The surface this binder covers on its target, a DUF1922 domain-containing protein from a Thermoprotei archaeon, is made up of strands, an adjoining loop and one face of a helix. The binder is a nanobody of 124 residues. All structures and outcomes here come from a model that predicts structure, and none from an assay.

Target: MSRYVVFRCRHCGQVQATMASYSKRRCPYCGQVNEVSKVQVLAYASSAREASEAVSAIKLREAKGSSLS

Starting nanobody: QVQLQESGGGLVQAGGSLKLSCTASGLVSSLSTMGWFRQIARKKREFVASILIIVGGTNYLDSVKGRFIISRDDAKNTLYLQMNSLKPEDTAVYYCAAMSSFGDFRYARNYDYWGQGTQVTVSS

Computed backbone of the complex, before any changes:
């Protein structure tokens, strides 16, 4: 169930996913390294597809929330 | 604004089951995550379970995993917690909580809306 973690980069805040088994993950947006065990966890996902869908849904909701509110 | 109301608490013998409900009203379409926390007297609220509404992903406190099942009925805007194989250490006030922004689901401070709580007491 928890093969992937959906999180925010601690440096730039961009929502992304990585495998929960990695110890470190370089953010593709800002280039800074995150320790996977220490990130703010938004969700866990059991597949890459679920993780990608969660990332996309979160980003879409945040974009709409800021313009709709 | 979102309002949350829990129900379903009570007294049950160890090994028994209870199902908690939490009905959400108001601007419920804004909610990103709903979850359950519990509080034993004078301790901080402890994360129990959560569901990420937009995709249905669930997460559990390790000590309840396999015994508790969180679920949601979207049509009724109702969150459930099925609690099976209850133990005396599960005794607590259970709170329904929700957040509208996406934050770490494990931390109570990230939740914007809270119910009043429902007492669950598990006797030995």
């Amino acid at each position: 169930m928890s093969r992937y973690v959906v999180f925010r980069c601690r440096h730039c805040g961009q929502v992304q996913a990585t495998m929960a088994s990695y110890s470190k993950r370089r953010c593709p947006y800002c280039g800074q390294v995150n320790e996977v065990s220490k990130v703010q966890v938004l969700a866990y996902a059991s597949s890459a597809r679920e993780a990608s869908e969660a990332v996309s849904a979160i980003k879409l909701r945040e974009a709409k929330g800021s313009s709709l509110s | 604004q979102v309002q949350l109301q829990e129900s379903g608490g009570g007294l049950v013998q160890a090994g028994g089951s209870l199902k908690l409900s939490c009905t959400a009203s108001g601007l419920v379409s804004s909610l990103s995550t709903m979850g359950w926390f519990r509080q034993i007297a004078r301790k901080k609220r402890e994360f129990v379970a959560s569901i990420l509404i937009i995709v249905g992903g669930t997460n559990y406190l390790d000590s309840v995993k396999g015994r508790f099942i969180i679920s949601r009925d979207d049509a009724k805007n109702t969150l459930y917690l099925q609690m099976n194989s209850l133990k005396p250490e599960d005794t607590a006030v259970y709170y329904c909580a929700a957040m509208s922004s996406f934050g770490d689901f494990r931390y109570a401070r990230n939740y914007d809306y809270w119910g009043q709580g429902t007492q669950v007491t598990v006797s030995s």

Numbering runs sequentially along each chain and follows no antibody scheme. At the start, the binder's CDR3 loop (F102, D104, F105, R106) meets target R8, the stretch from Q40 to Y44, and helix residues I58, R61 and E62. CDR2 (I54, V55) and CDR1 (L31) also reach the helix. Each mutant is made from and compared with the working design, the best so far. Mutated positions always belong to the binder.

What does N to D at position 59, in CDR2, do?

Prediction: The mutant ranks far lower. N59 only grazes target Y44, yet with D59 the model cannot place the binder reliably. The two side chains are nearly the same shape, so the new negative charge is the likely problem.

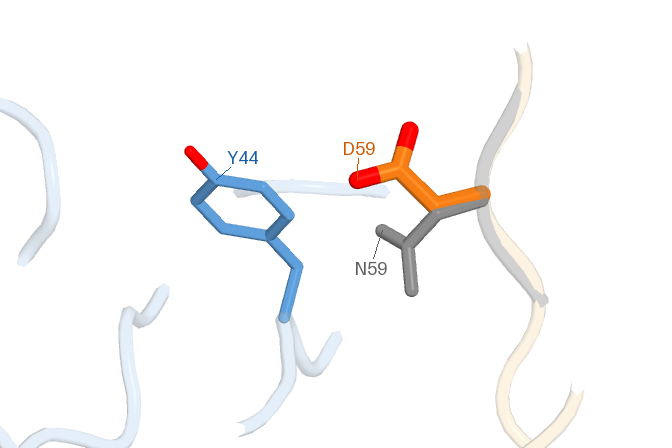
N to D at 59 near target Y44, laid onto the earlier pose, with the old side chain gray, the new one orange and target residues blue. Throughout, dashed lines are the polar contacts of just the one model drawn; a bond that most other predictions lack is treated as absent in the text.

How does G to W at position 103, in CDR3, fare?

Prediction: It ranks about level, and G103 stays. Glycine brushes target V41 and L42, while tryptophan rests against Q40. There seems to be room for a large ring, but little reward for it.

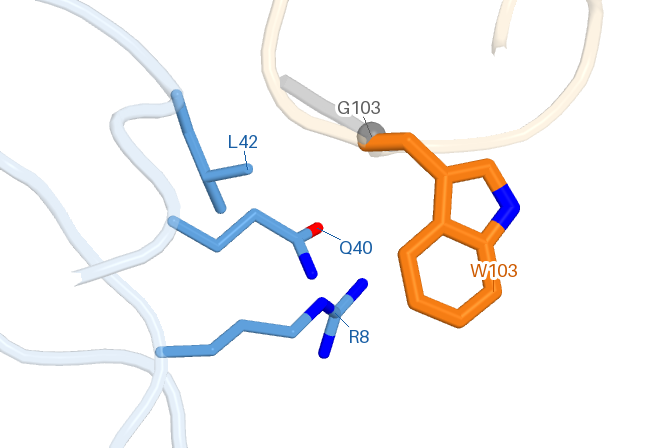
G to W at 103, with target R8, Q40 and L42.

What follows from D to E at position 104 with F to L at position 105, both in CDR3?

Prediction: The pair comes out far behind, with no dependable complex. D104 lies against target Q40 and V41 and hydrogen-bonds to the V41 backbone. F105 covers V41 through Y44 and makes its own backbone hydrogen bond with V41. A longer acid could overshoot its partner and leucine offers less surface, but either mutation could be responsible.

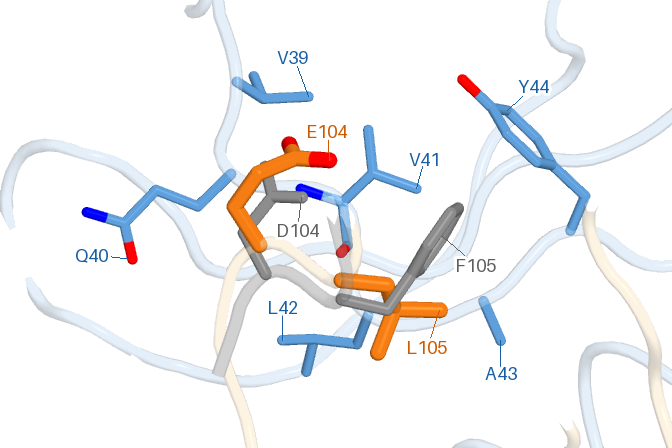
D to E at 104 and F to L at 105, laid onto the earlier pose, with target V39 through Y44.

What about S to T at position 32, in CDR1, with G to K at position 103?

Prediction: This mutant is a far better predicted binder and becomes the working design. T32 skims target R61 just as serine does, and K103 adds only a light touch on Q40 to those on V41 and L42. These contacts do not explain the gain, and neither mutation can be credited alone.

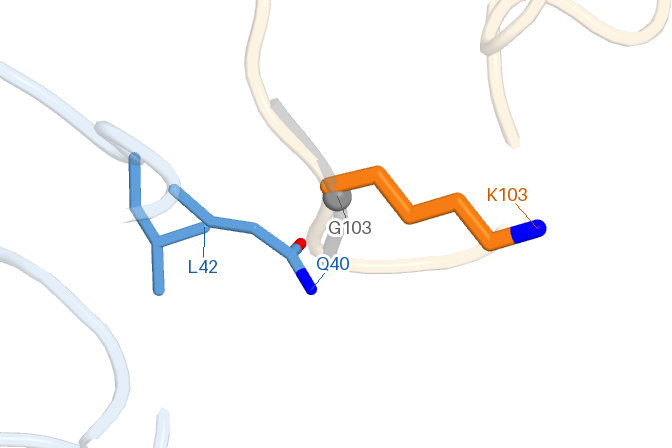
G to K at 103, with target Q40 and L42.

How does the design respond to V to M at position 55, in CDR2, with D to T at position 104?

Prediction: It scores far below the working design. V55 sits against target A54 and D104 bonds to the V41 backbone, whereas the mutant has no trustworthy placement. Methionine may crowd the helix, or the shorter, neutral threonine may miss the bond.

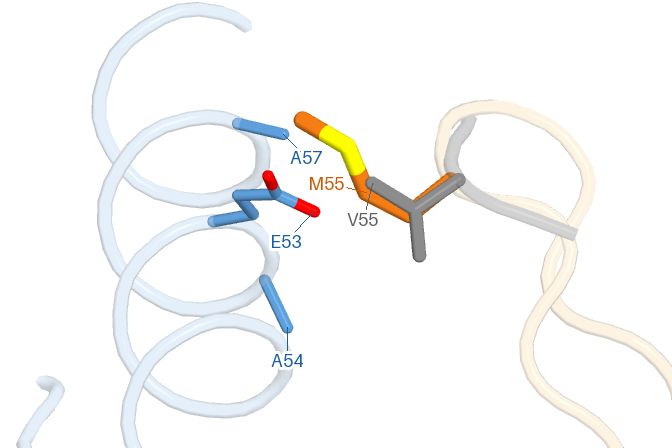
V to M at 55, laid onto the earlier pose, with target E53, A54 and A57.

What comes of T to N at position 32 with F to H at position 102, in CDR3?

Prediction: Together they are predicted to weaken binding greatly, leaving the complex uncertain. T32 hardly reaches target R61, but F102 nestles against I58, R61 and E62 while its backbone bonds to R8. A smaller, more polar ring may suit those hydrocarbon surfaces poorly, though N32 could also contribute.

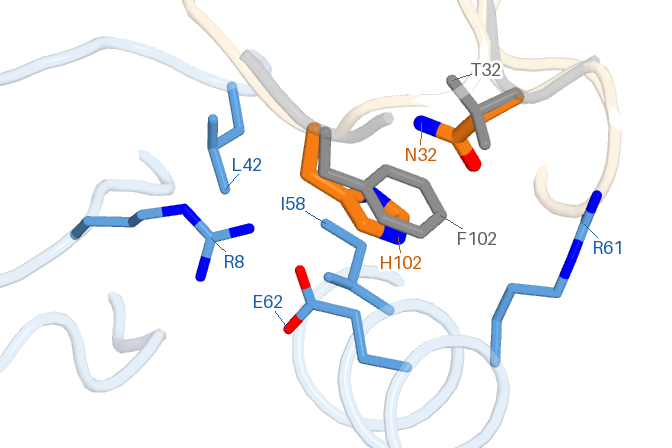
T to N at 32 and F to H at 102, laid onto the earlier pose, with target R8, L42, I58, R61 and E62.

What is the effect of N to P at position 59?

Prediction: The mutant ranks higher and takes over as the working design. By this stage N59 hydrogen-bonds to the backbone of target Y44, while proline makes no lasting contact. Nearby, binder L52 gains target A43, I54 trades target I58 for R61, V55 gains I58, and F105 loses A43. Proline's rigid ring may reseat CDR2 in a way that outweighs the lost bond.

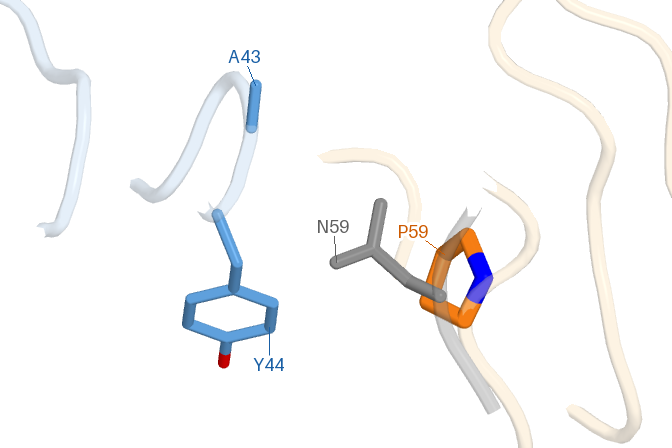
N to P at 59, with target A43 and Y44.

Where do L to A at position 31, in CDR1, and D to P at position 104 leave the design?

Prediction: They leave it far behind, without a reliable binding arrangement. L31 has only a glancing contact with target R61. Proline at 104 has no side-chain oxygen to bond with the V41 backbone and may bend CDR3, making it the likelier cause, though it is not tested alone.

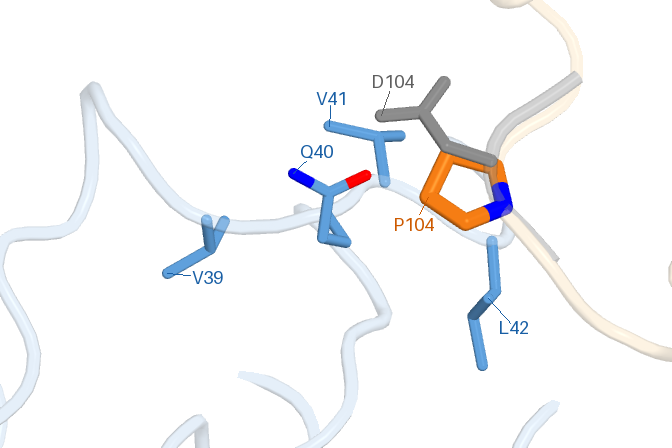
D to P at 104, laid onto the earlier pose, with target V39, Q40, V41 and L42.

What happens with G to I at position 57, in CDR2?

Prediction: This is a poorer predicted binder, so G57 stays. Glycine has no consistent contact, and isoleucine reaches target E50. A greasy side chain beside an acid may gain little while costing the loop glycine's flexibility.

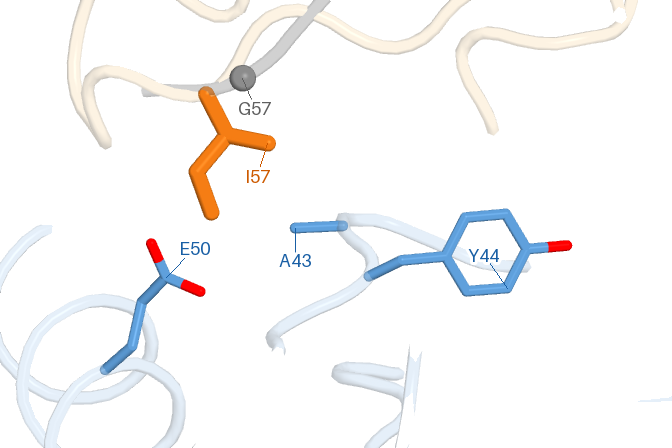
G to I at 57, with target A43, Y44 and E50.

How do F to Y at position 102 and D to N at position 104 perform together?

Prediction: The mutant ranks far lower, and the model finds no convincing complex. Tyrosine adds a hydroxyl to the ring that meets target I58, R61 and E62, while asparagine removes the charge beside the V41 backbone. This mutant cannot separate the two effects.

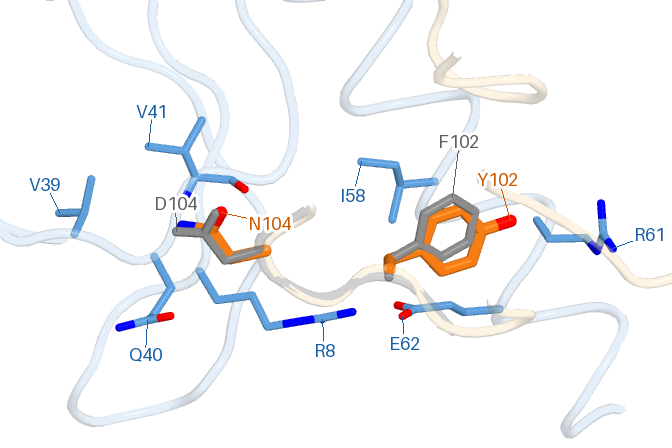
F to Y at 102 and D to N at 104, laid onto the earlier pose, with target R8, V39, Q40, V41, I58, R61 and E62.

And D to N at position 104 alone?

Prediction: It too scores far below the working design. Aspartate's contacts with target Q40 and V41 give way to an unresolved placement. Asparagine is similar in size, so the charged carboxylate, a stronger hydrogen-bond acceptor, probably matters. This mutation is enough to account for the previous result, leaving tyrosine at 102 an open question.

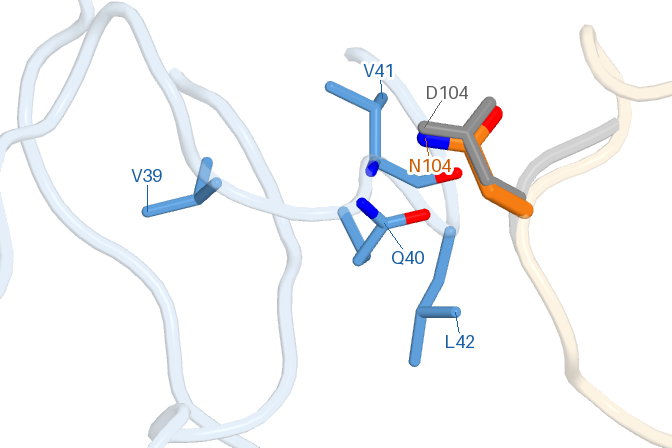
D to N at 104, laid onto the earlier pose, with target V39, Q40, V41 and L42.

What do T to S at position 32 and P to N at position 59 bring?

Prediction: These reversions come out behind and are not kept. Residue 32 still just brushes target R61. N59 regains its bond to the Y44 backbone and binder L31 bonds to R61 through its backbone, but the contact changes that came with proline are reversed. This fits the idea that the seating of CDR2 outweighs a hydrogen bond, although S32 may share the cost.

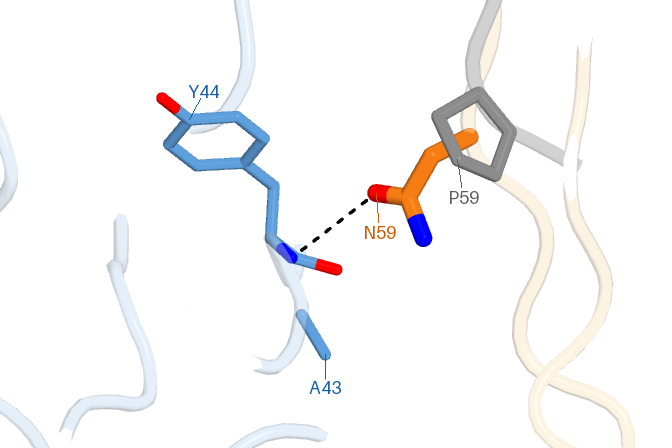
P to N at 59, with target A43 and Y44.

How does F to V at position 105 compare?

Prediction: A large drop in predicted binding follows. F105 spreads over target V41, L42 and Y44, while the valine mutant cannot be positioned with confidence. A small hydrophobic side chain apparently cannot replace the broad ring.

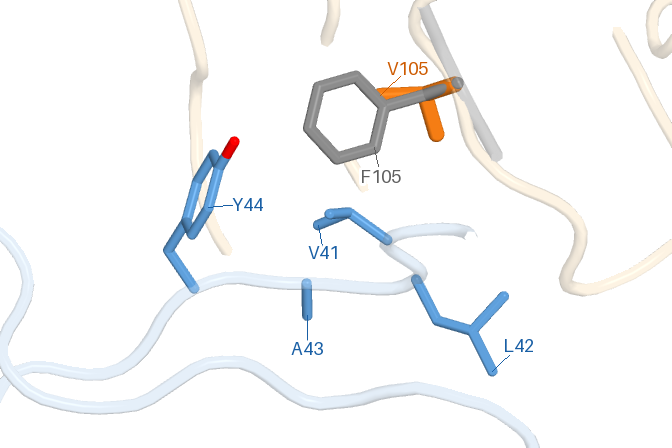
F to V at 105, laid onto the earlier pose, with target V41, L42, A43 and Y44.

What does L to F at position 52, in CDR2, change?

Prediction: The mutant ranks lower. Leucine touches target A43, and phenylalanine reaches L42 as well. However, binder F105 loses L42 and I54 loses target A57, suggesting that the larger ring displaces its neighbours.

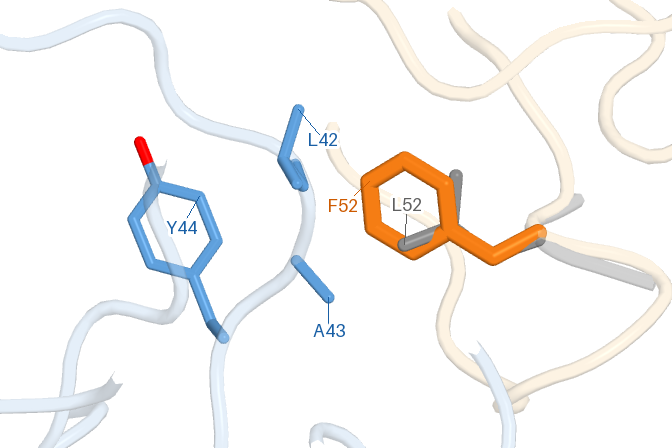
L to F at 52, with target L42, A43 and Y44.

How does I to V at position 54, in CDR2, turn out?

Prediction: The ranking is essentially unchanged, and I54 is retained. Isoleucine leans on target A57 and R61, while valine, one carbon smaller, keeps only A57. The extra reach appears to be worth little.

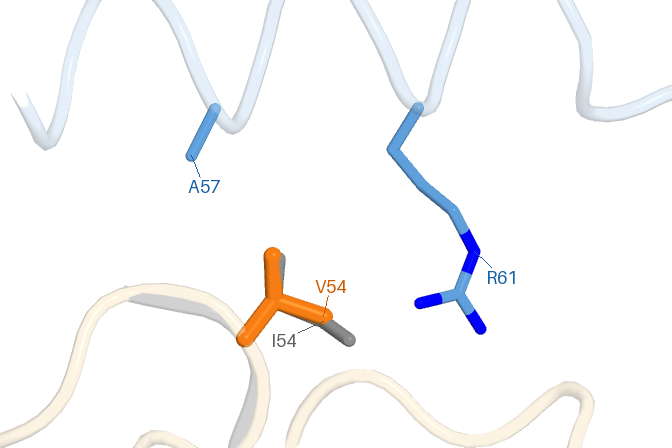
I to V at 54, with target A57 and R61.

What results from K to R at position 103?

Prediction: The two designs come out about even, and K103 remains. Both long, positive side chains make only faint contact with target V41 and L42, so the shape of the tip seems unimportant.

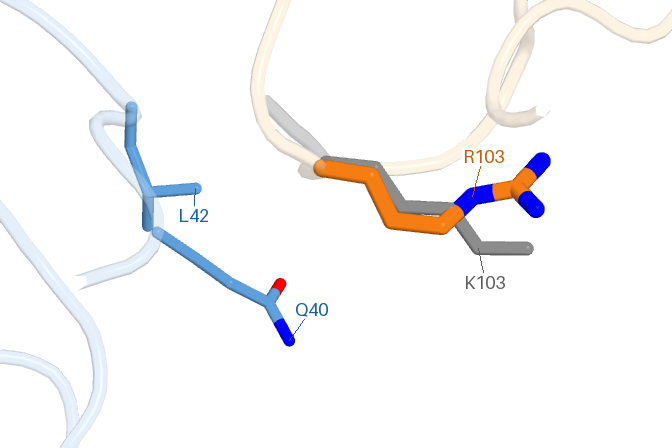
K to R at 103, with target Q40 and L42.

What about F to Y at position 105 with R to N at position 106, also in CDR3?

Prediction: The pair is a much poorer predicted binder, with no settled complex. F105 covers target V41, L42 and Y44, and R106 lies along V41. The added hydroxyl may fit badly, or asparagine may be too short to replace arginine.

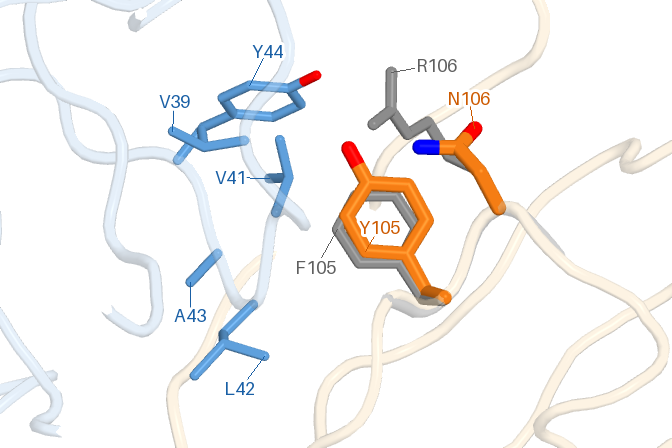
F to Y at 105 and R to N at 106, laid onto the earlier pose, with target V39, V41, L42, A43 and Y44.

What does R to S at position 106 do on its own?

Prediction: It ranks far lower. R106 rests against target V41, and with serine the model is again unsure where the binder sits. Arginine's long stem, its charge or both seem necessary, which could also explain the previous mutant.

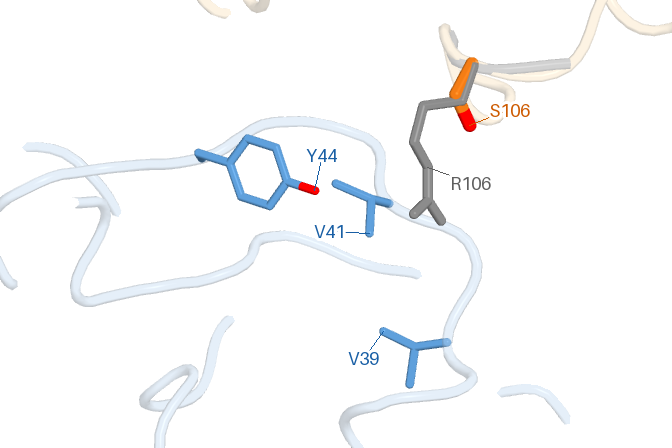
R to S at 106, laid onto the earlier pose, with target V39, V41 and Y44.

The best design overall carries S to T at position 32, N to P at position 59 and G to K at position 103. It ranks far above the start, and its interface is modelled with confidence.

Final nanobody: QVQLQESGGGLVQAGGSLKLSCTASGLVSSLTTMGWFRQIARKKREFVASILIIVGGTPYLDSVKGRFIISRDDAKNTLYLQMNSLKPEDTAVYYCAAMSSFKDFRYARNYDYWGQGTQVTVSS

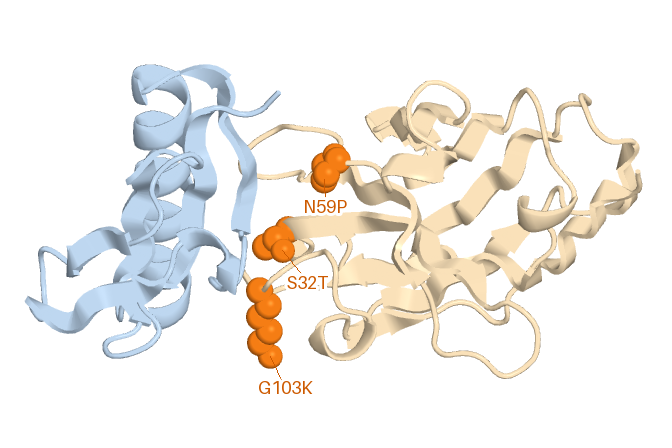
The whole final complex, with the target pale blue, the binder pale orange and side chains that differ from the start as orange spheres.

Against this target, the predictions favor a CDR3 that grips the region around target V41. That means aspartate at 104 to bond with its backbone, phenylalanine at 105 over V41, L42 and Y44, and arginine at 106 alongside, each supported by a single mutation. F102 links target R8 to the helix, though it is only ever changed in pairs.

In CDR2, the predictions favor modest hydrophobic side chains: L52 against target A43, isoleucine or valine at 54 against A57, and V55 against A54 and I58, with glycine at 57 and proline at 59. CDR1 adds backbone hydrogen bonds from S29 and S30 to target R61. T32 and K103 are favored as a pair, with arginine serving about as well at 103.

The changes to avoid are an acid at 59, added bulk at 52 or 57, loss of the charge at 104, and small side chains at 105 or 106. A new contact is not enough in itself: those made by W103, I57 and F52 bring no predicted gain.